# Designing a minibinder against oxidoreductase TM_0325

The target was oxidoreductase TM_0325 from Pterygota, possibly a single domain of it.

Target sequence: MNFTGKVVLITGASSGIGAATAIKFAKLGALLSLTGRKAENLKKVADECKKVSGNEHFTVVGSLEVEEDTKRILKATIDKYSKLDVLVNNAGIVELGSIEATSLEQYDRVFGVNVRAVYHLTMLATPYLVKSKGNIVNVSSVNGLRSFAGLLAYNMSKSAVDQFTRCVALELAPNRCVLTASILE

Starting binder: MTYLEKIEKRHKETGKSKSEVIIEVLKEAVEEVKSKGELSDDERDDYLELAKYAVDYLMARLSASGENRKEYESAYRELLSLLREVQKKQ

Folding the sequences together gives this model.
């Protein structure tokens, strides 16, 4: 599989699954826009991507809890590369919570990152992805079909993203854009 | 070494299932968090990334009933323990 010259935006890229995903795309020749909350961690990932690919990669610091950051992240990516071929929605948070030990603040924080930011970034990215006949990858969405005590807002958020993925896949199929839910291994 | 790298290495070296290795790593992480007074933002993020990975991987592959019940219950217990310990230090 060859991604030479393809532009890939990855959220939650400063550690964990997002960092590993970044390195895999870099090895395939992709040009990356890496976003996350911690500049030092993003730089480390970008440096590793450069080491395995020979290409410079772009970083943009921001928090998906902040609506203006979501707008700025996409704009900076487009300003840097003039297109977008792949959007990887990997950022997400998990918090302990149950109906007897929760708050609307917790609900809003979890949904703000896991659902609202995905919705918003995808909305903004869609014109570019349609033009490129690109792809959207929503990381780890299968969990929305299972019920688990103690992770109330998180589980709800995964179900919301699963349905979002299916709906948008149907809408964008005529434009030859592909949406997938994936657990990286 | 990241938790993902630790999990992959141990899975390969021991031949244990990835689920079993994740449960072991969760147990280790719980004890690490308990032994610390405070967590840096980076440490907190690392533990929460492990928890997120564990939720997504294990819960997709285990059932609360049937033949995987013990493994599911162990994974669930350790996952909630990790989240509880991390949230206590906030």
């Amino acid at each position: 599989m060859n991604f030479t010259g393809k532009v890939v935006l990855i959220t939650g890229a400063s550690s964990g699954i997002g960092a590993a995903t970044a390195i895999k795309f870099a090895k395939l020749g992709a040009l990356l826009s890496l976003t996350g909350r911690k500049a030092e961690n993003l730089k480390k990932v970008a440096d590793e991507c450069k080491k395995v690919s020979g290409n410079e990669h772009f970083t943009v610091v921001g928090s998906l809890e902040v609506e203006e950051d979501t707008k700025r992240i996409l704009k900076a990516t487009i300003d840097k590369y003039s297109k977008l071929d792949v959007l990887v929605n990997n950022a997400g948070i998990v918090e302990l919570g149950s109906i007897e030990a929760t708050s609307l603040e917790q609900y809003d924080r979890v949904f703000g990152v896991n659902v609202r930011a995905v919705y918003h970034l995808t909305m903004l990215a869609t014109p570019y992805l349609v033009k490129s006949k690109g792809n959207i990858v929503n990381v780890s969405s299968v969990n929305g079909l299972r019920s688990f005590a103690g992770l109330l807002a998180y589980n709800m958020s995964k179900s919301a993203v699963d349905q979002f993925t299916r709906c948008v896949a149907l809408e964008l199929a005529p434009n030859r854009c592909v949406l997938t839910a994936s657990i990286l291994e | 070494m990241t938790y993902l790298e630790k999990i992959e290495k141990r899975h390969k070296e021991t031949g244990k299932s990835k689920s079993e290795v994740i449960i072991e790593v969760l147990k280790e992480a719980v004890e690490e968090v308990k032994s610390k007074g405070e967590l840096s933002d980076d440490e907190r993020d690392d533990y929460l990334e492990l928890a997120k990975y564990a939720v997504d991987y294990l819960m997709a592959r285990l059932s609360a009933s049937g033949e995987n019940r013990k493994e599911y219950e162990s994974a669930y217990r350790e996952l909630l323990s990790l989240l509880r310990e991390v949230q206590k230090k906030q």

All structures and binding outcomes here were computed, and none was checked by experiment.

## Round 1: Position 83

Changing binder leucine 83 to tyrosine was predicted to make it bind the target far worse. Leu83, in the fourth helix, had rested against Val94 in a target loop. The variant could not be placed reliably on the target, so its contacts were unknown, but a large ring with a hydroxyl may have fitted that nonpolar spot badly.

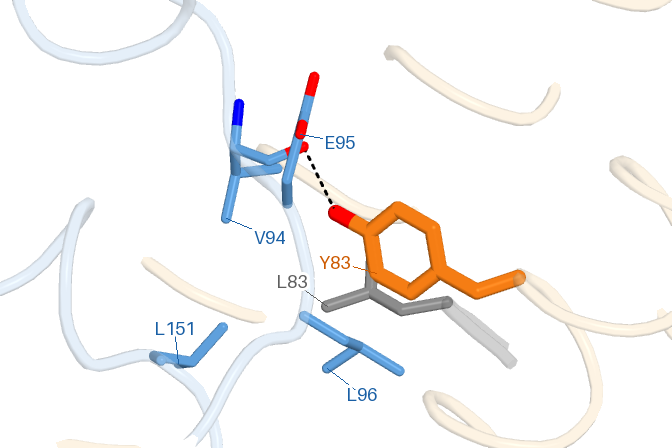
Binder leucine 83 to tyrosine near target Val94, Leu96 and Leu151, with the old side chain gray, the new one orange and target residues blue. Here and below, any dashes link polar atoms that lie close in one sampled model; only those that persist from model to model count as bonds in the text.

## Round 2: Position 83

The leucine 83 to proline variant performed far worse in prediction than the running best, still the starting design. Again no trustworthy pose emerged. Proline lacks leucine's reach toward target Val94 and cannot donate a backbone hydrogen bond, so it may also have distorted the helix.

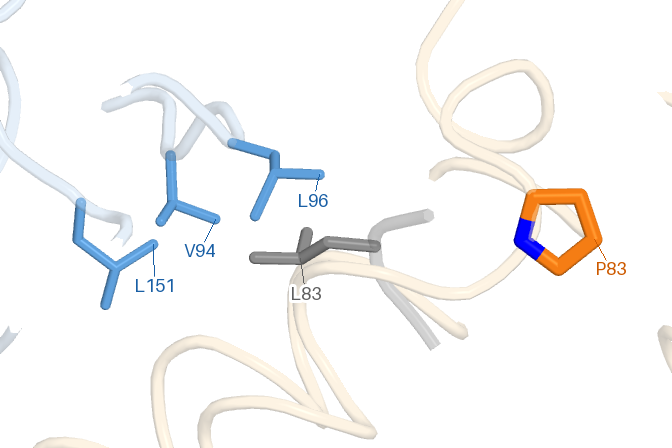
Leucine 83 to proline, overlaid on the earlier design's pose, near target Val94, Leu96 and Leu151.

## Round 3: Position 83

With leucine 83 to glutamine applied, predicted binding was reduced, though less severely. The pose was uncertain here too. Glutamine suits helices and is near leucine in size, but it is polar. Together these rounds suggested that the site beside target Val94 preferred a medium-sized, nonpolar, helix-friendly residue, and Leu83 stayed.

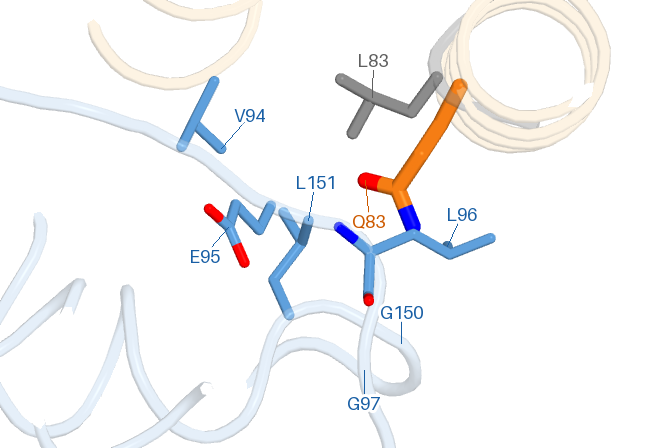
Leucine 83 to glutamine, overlaid on the earlier design's pose, near target Val94, Glu95 and Leu96.

## Round 4: Position 18

Relative to the running best, lysine 18 to phenylalanine gave a roughly equivalent predicted binder. Lys18, in the second helix, had only grazed target Glu185, and phenylalanine found no lasting partner. Elsewhere the binder gained contacts with target Gly144 and Leu145 and lost some along Phe148 to Gly150. Position 18 seemed peripheral, and the replacement was not kept.

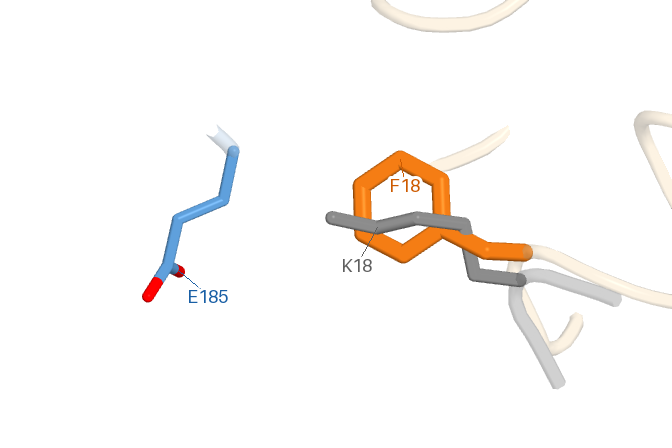
Lysine 18 to phenylalanine, shown with target Glu185.

## Round 5: Position 59

With methionine 59 changed to tyrosine, the binder was expected to grip the target about as tightly as the running best. Met59, in the third helix, had leaned on target Phe148. Tyrosine kept that contact, reached Tyr154 and hydrogen-bonded to Asn155. However, binder Asp45 lost its salt bridge to target Arg37, and contacts with target Val94 and Leu96 loosened. Gains and losses may have cancelled, and the starting design stood.

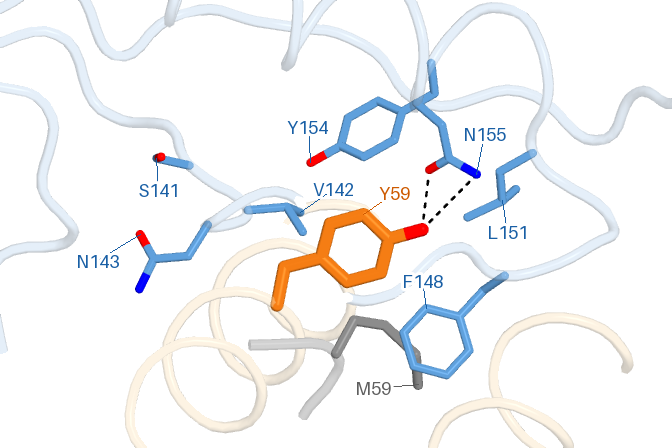
Methionine 59 to tyrosine among target Phe148, Tyr154 and Asn155.

## Round 6: Positions 60, 72 and 87

Given alanine 60 to methionine, tyrosine 72 to phenylalanine and glutamine 87 to isoleucine, the binder was predicted to bind about the same. Ala60 had skimmed target Val142, whereas methionine reached Ser182. Phenylalanine retained tyrosine's contact with target Phe148. Isoleucine still touched target Leu96 but could not make glutamine's hydrogen bond to its backbone. The individual effects could not be separated, and none of the replacements was retained.

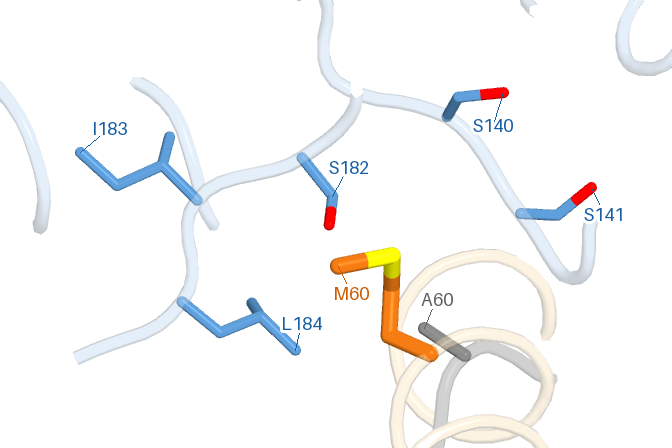
Alanine 60 to methionine near target Ser182, Ile183 and Leu184, with the old binder overlaid on the new pose.

## Round 7: Position 59

The methionine 59 to glutamine variant performed better in prediction than the running best, and took its place. The side chain traded its contact with target Phe148 for a hydrogen bond to Ser141, while binder Leu4 and Tyr76 lost touch with target Gly16 and Ala149, respectively.

Glutamine is about as long as methionine but ends in an amide, which plausibly suited the polar groups here. Tyrosine had also formed a hydrogen bond without a net gain, so a slim, flexible shape may have mattered as well.

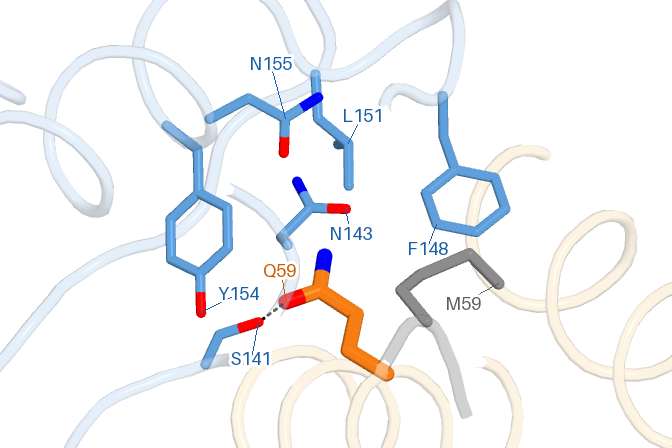
Methionine 59 to glutamine near target Ser141, Phe148 and Asn155.

## Round 8: Positions 49, 51 and 76

With glutamate 49 to aspartate, alanine 51 to lysine and tyrosine 76 to leucine applied, predicted binding was enhanced, and all three were carried forward.

In the third helix, Glu49 had hardly reached target Ser15. The shorter aspartate nestled against Ser15 and Gly16, hydrogen-bonding to the serine and to the glycine's backbone. Ala51 had only brushed target Val94, while lysine lay along it and bonded to its backbone. In the fourth helix, Leu76 kept tyrosine's contact with target Phe148 but gave up Leu151.

Binder Lys52 and Asp56 also gained hydrogen bonds to target Ser140, although binder Asp45 lost contacts with Arg37 and Lys38. Better polar anchoring of the third helix was a plausible explanation, but no single replacement could be credited.

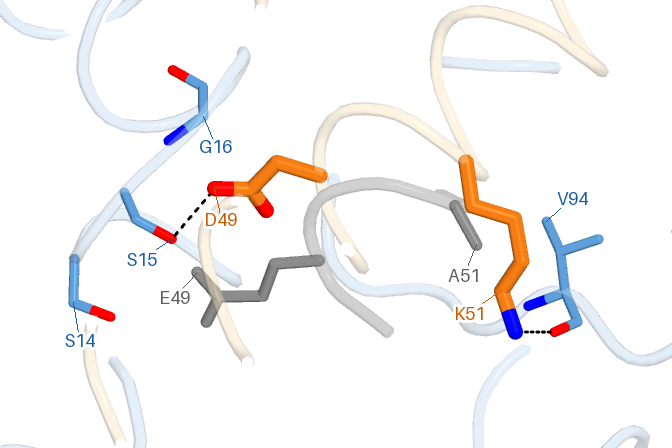
Glutamate 49 to aspartate and alanine 51 to lysine, with target Ser15, Gly16 and Val94.

## Round 9: Position 63

Relative to the running best, serine 63 to isoleucine made a far poorer predicted binder. Ser63, in the third helix, had hydrogen-bonded to the backbone of target Arg146. Isoleucine has no hydroxyl and made only glancing contact with Asn143, Gly144 and Arg146. Binder Asp49, Asp56 and Gln59 lost contacts too, suggesting that the branched side chain had unseated the helix.

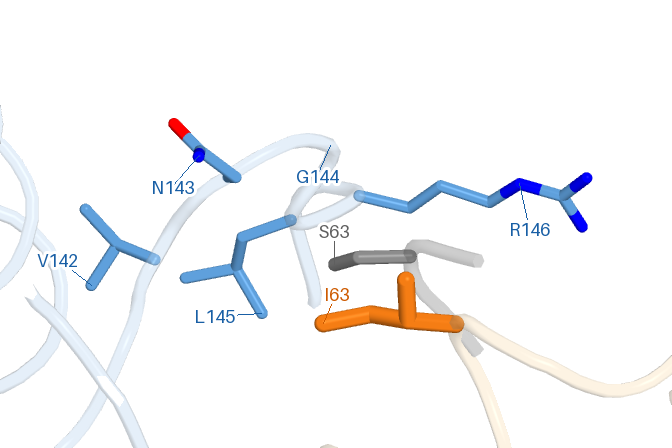
Serine 63 to isoleucine beside target Asn143, Gly144 and Arg146.

## Round 10: Positions 52, 56 and 65

After lysine 52 to tryptophan, aspartate 56 to leucine and serine 65 to tryptophan, the binder was expected to grip far more loosely than the running best. Trp52 spread across target Ile17, Gly92, Ile93, Val94 and Tyr154 but lost lysine's hydrogen bond to Ser140. Leu56 still touched target Ser140 but forfeited aspartate's hydrogen bonds to Ser140 and Tyr154 and its salt bridge to Lys158. Loop residue Ser65 had grazed target Arg146, and tryptophan there held no stable contact.

Extra hydrophobic surface apparently could not pay for the lost polar network, though the blame could not be assigned to one replacement.

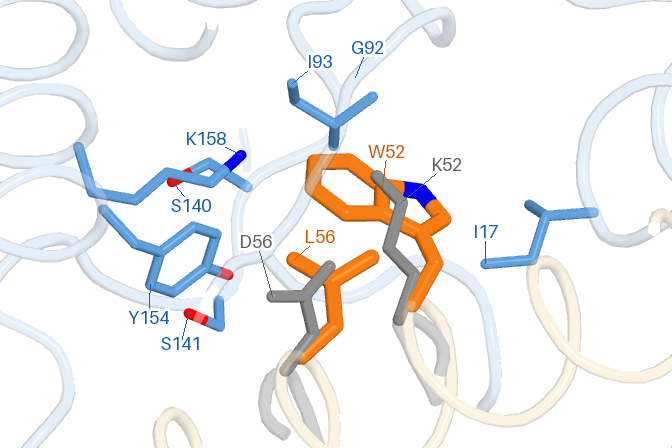
Lysine 52 to tryptophan and aspartate 56 to leucine near target Ile17, Ser140, Tyr154 and Lys158.

## Round 11: Position 8

Changing glutamate 8 to valine was predicted to leave binding about the same. Glu8, in the first helix, had no consistent partner, while valine met target Leu184. Binder Gln90 also picked up target Gln106 and Arg109. These additions may have been too peripheral to matter, and the round 8 design remained the running best.

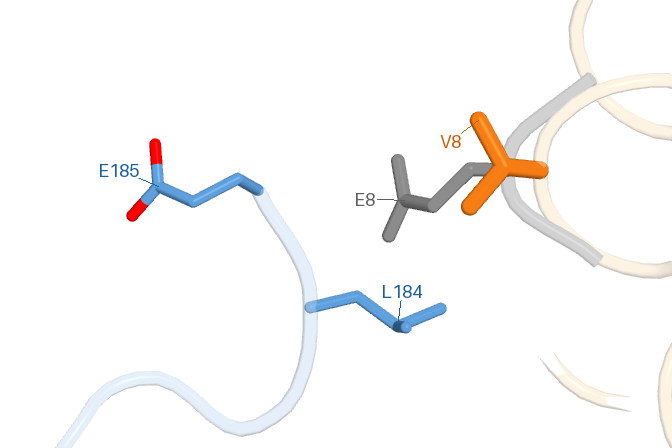
Glutamate 8 to valine near target Leu184 and Glu185.

## Round 12: Positions 8, 59 and 80

The variant with glutamate 8 to isoleucine, glutamine 59 to valine and leucine 80 to phenylalanine performed far worse in prediction than the running best. Position 8 remained disengaged. Gln59, which by now touched target Leu145 and hydrogen-bonded to Asn155, gave way to a valine that contacted Val142, Asn143 and Phe148 without that bond. Phe80 kept leucine's contacts with target Leu96 and Leu151 but lost Phe148 and Gly150. Either the missing amide or the bulkier ring could have contributed.

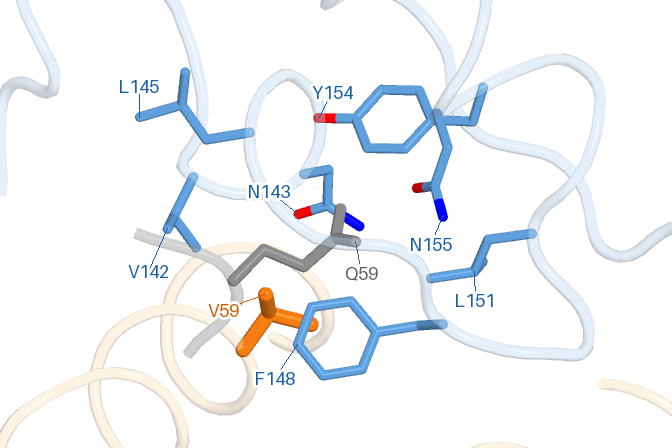
Glutamine 59 to valine among target Val142, Asn143, Phe148 and Asn155.

## Round 13: Position 62

With leucine 62 to alanine applied, predicted binding was enhanced, giving a new running best. Leu62, in the third helix, had touched target Arg146 and Phe148 and made a backbone hydrogen bond to Arg146. Alanine kept only the Phe148 contact.

Meanwhile binder Gln59 gained contact with target Phe148 and binder Ser63 with Arg146, as binder Arg77 and Leu80 let go of Phe148. Trimming the side chain perhaps let the helix settle against this loop, though the contacts alone did not clearly explain the gain.

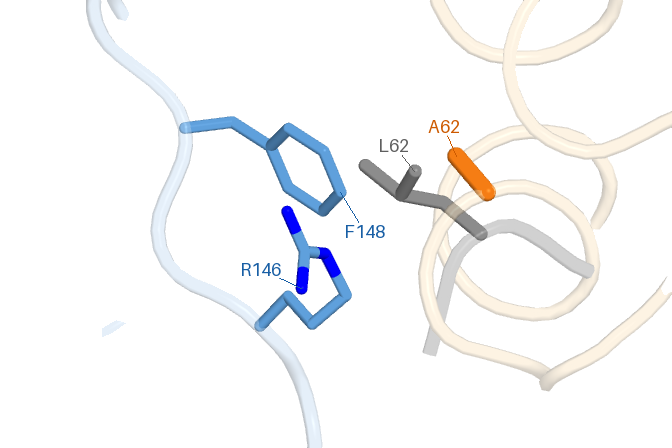
Leucine 62 to alanine beside target Arg146 and Phe148.

## Round 14: Position 4

Relative to the running best, leucine 4 to tyrosine made a poorer predicted binder. Leu4, in the first helix, had sat against target Gly16, whereas tyrosine lay on Ile17 and Ala20. Glycine leaves its backbone open to a close approach, and the larger ring may have fitted there less snugly.

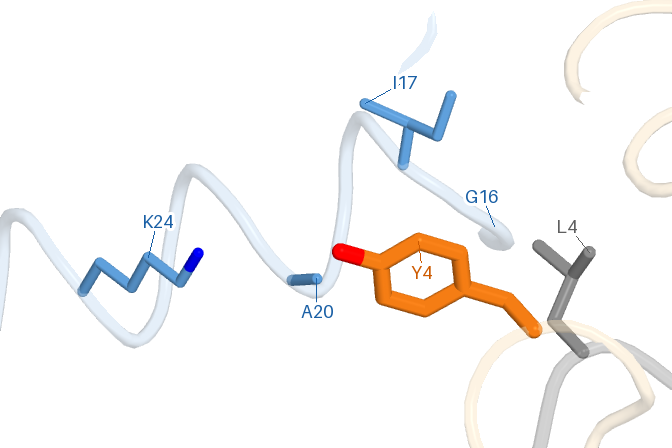
Leucine 4 to tyrosine near target Gly16, Ile17 and Ala20.

## Round 15: Position 63

Once serine 63 was changed to glutamate, the binder was expected to grip far more loosely than the running best. Glutamate still touched target Arg146 but formed no salt bridge with it, and lost both serine's hydrogen bond to that backbone and its contact with Leu145. Binder Gln59 also slipped from target Leu145 and Phe148. As with isoleucine, the side chain was probably too large.

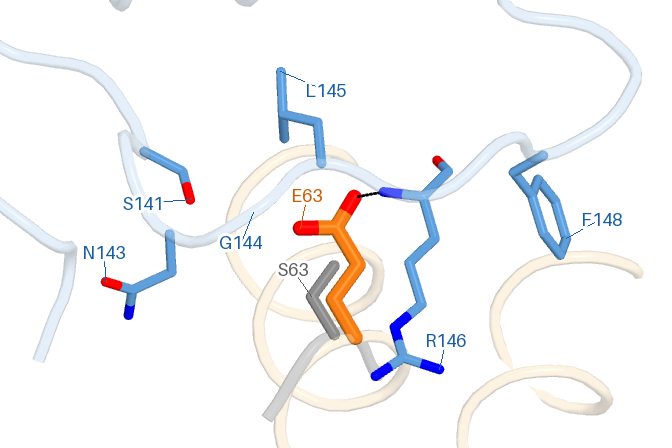
Serine 63 to glutamate near target Leu145, Arg146 and Phe148.

## Round 16: Position 63

Changing serine 63 to aspartate was predicted to make binding far worse. Aspartate kept a hydrogen bond to the backbone of target Arg146, so that bond alone was not enough. Contact with target Leu145 vanished, and binder Tyr53, Asp56 and Gln59 lost packing. Every replacement tried here was larger than serine and disturbed Gln59, which pointed to limited room, with charge possibly adding to the cost of the acids.

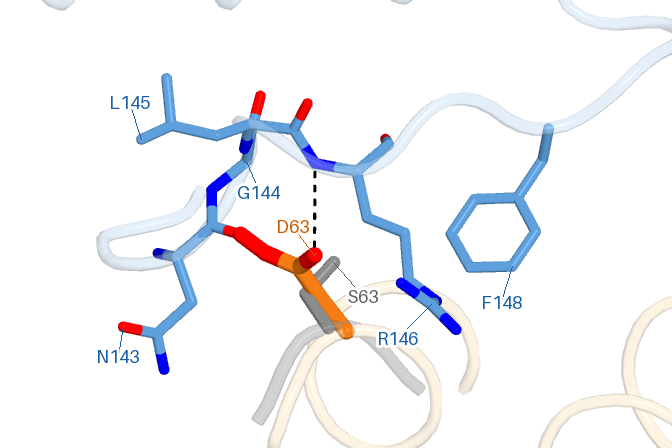
Serine 63 to aspartate near target Gly144, Leu145 and Arg146.

## Round 17: Positions 60, 80 and 84

The variant with alanine 60 to methionine, leucine 80 to phenylalanine and arginine 84 to glutamate performed far worse in prediction than the running best. Like alanine, Met60 made only faint contacts. Phe80 added target Leu96 to leucine's contact with Leu151, but Glu84 largely lost the hold that arginine's longer chain had on Leu96. Phe80 had also appeared in round 12, which made it suspect, but it was never tested alone.

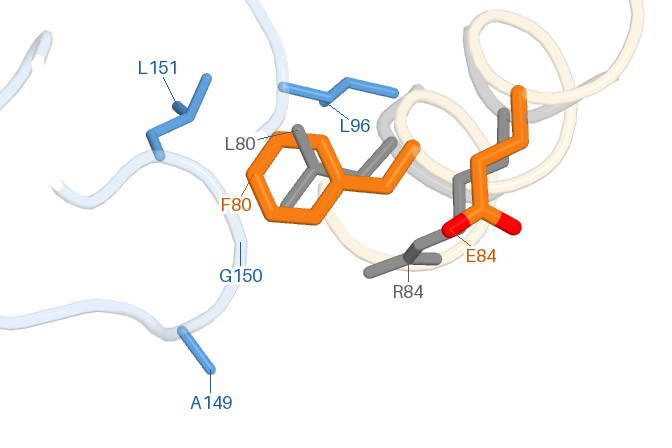
Leucine 80 to phenylalanine and arginine 84 to glutamate near target Leu96, Gly150 and Leu151.

## The overall best design

The round 13 design was the overall best, with a confidently modelled interface and far better predicted binding than the start. It carried glutamate 49 to aspartate, alanine 51 to lysine, methionine 59 to glutamine, leucine 62 to alanine and tyrosine 76 to leucine.

Final binder: MTYLEKIEKRHKETGKSKSEVIIEVLKEAVEEVKSKGELSDDERDDYLDLKKYAVDYLQARASASGENRKEYESALRELLSLLREVQKKQ

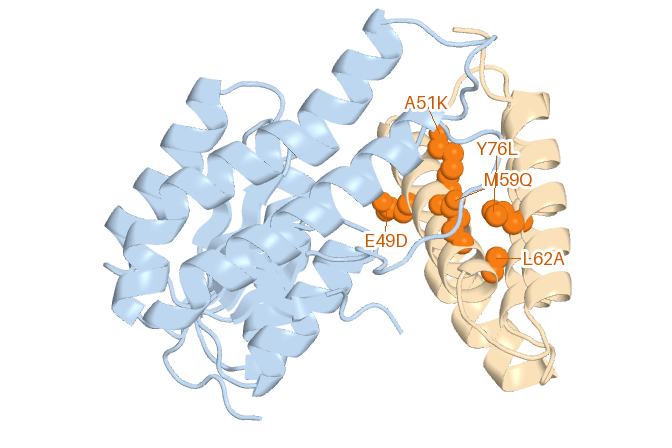
The final complex, with the target pale blue, the binder pale orange and side chains that differ from the start as orange spheres.

## What this target wants from a binder

The predictions favored a third helix anchored by well-fitted polar side chains. Binder Asp49 bonded to target Ser15 and Gly16, Lys51 to the Val94 backbone, Asp56 to Ser140, Tyr154 and Lys158, and Gln59 to Asn155. Of these, only Gln59 was shown to help on its own. Beside the target loop from Leu145 to Phe148, small residues did best: alanine at binder position 62 and serine at 63.

Nonpolar contacts flanked this core. Binder Leu4 met target Gly16, Val55 met Val94, Leu151 and Tyr154, Leu76 met Phe148, and Leu80 met Leu151, while Leu83 and the chain of Arg84 covered Leu96.

The predictions argued against enlarging Ser63, putting tyrosine at position 4, or replacing Leu83 with tyrosine, proline or glutamine. Combinations that made positions 52, 56 or 59 nonpolar, or put phenylalanine at 80, also fared badly, and added hydrophobicity at 8 or 18 brought no predicted gain.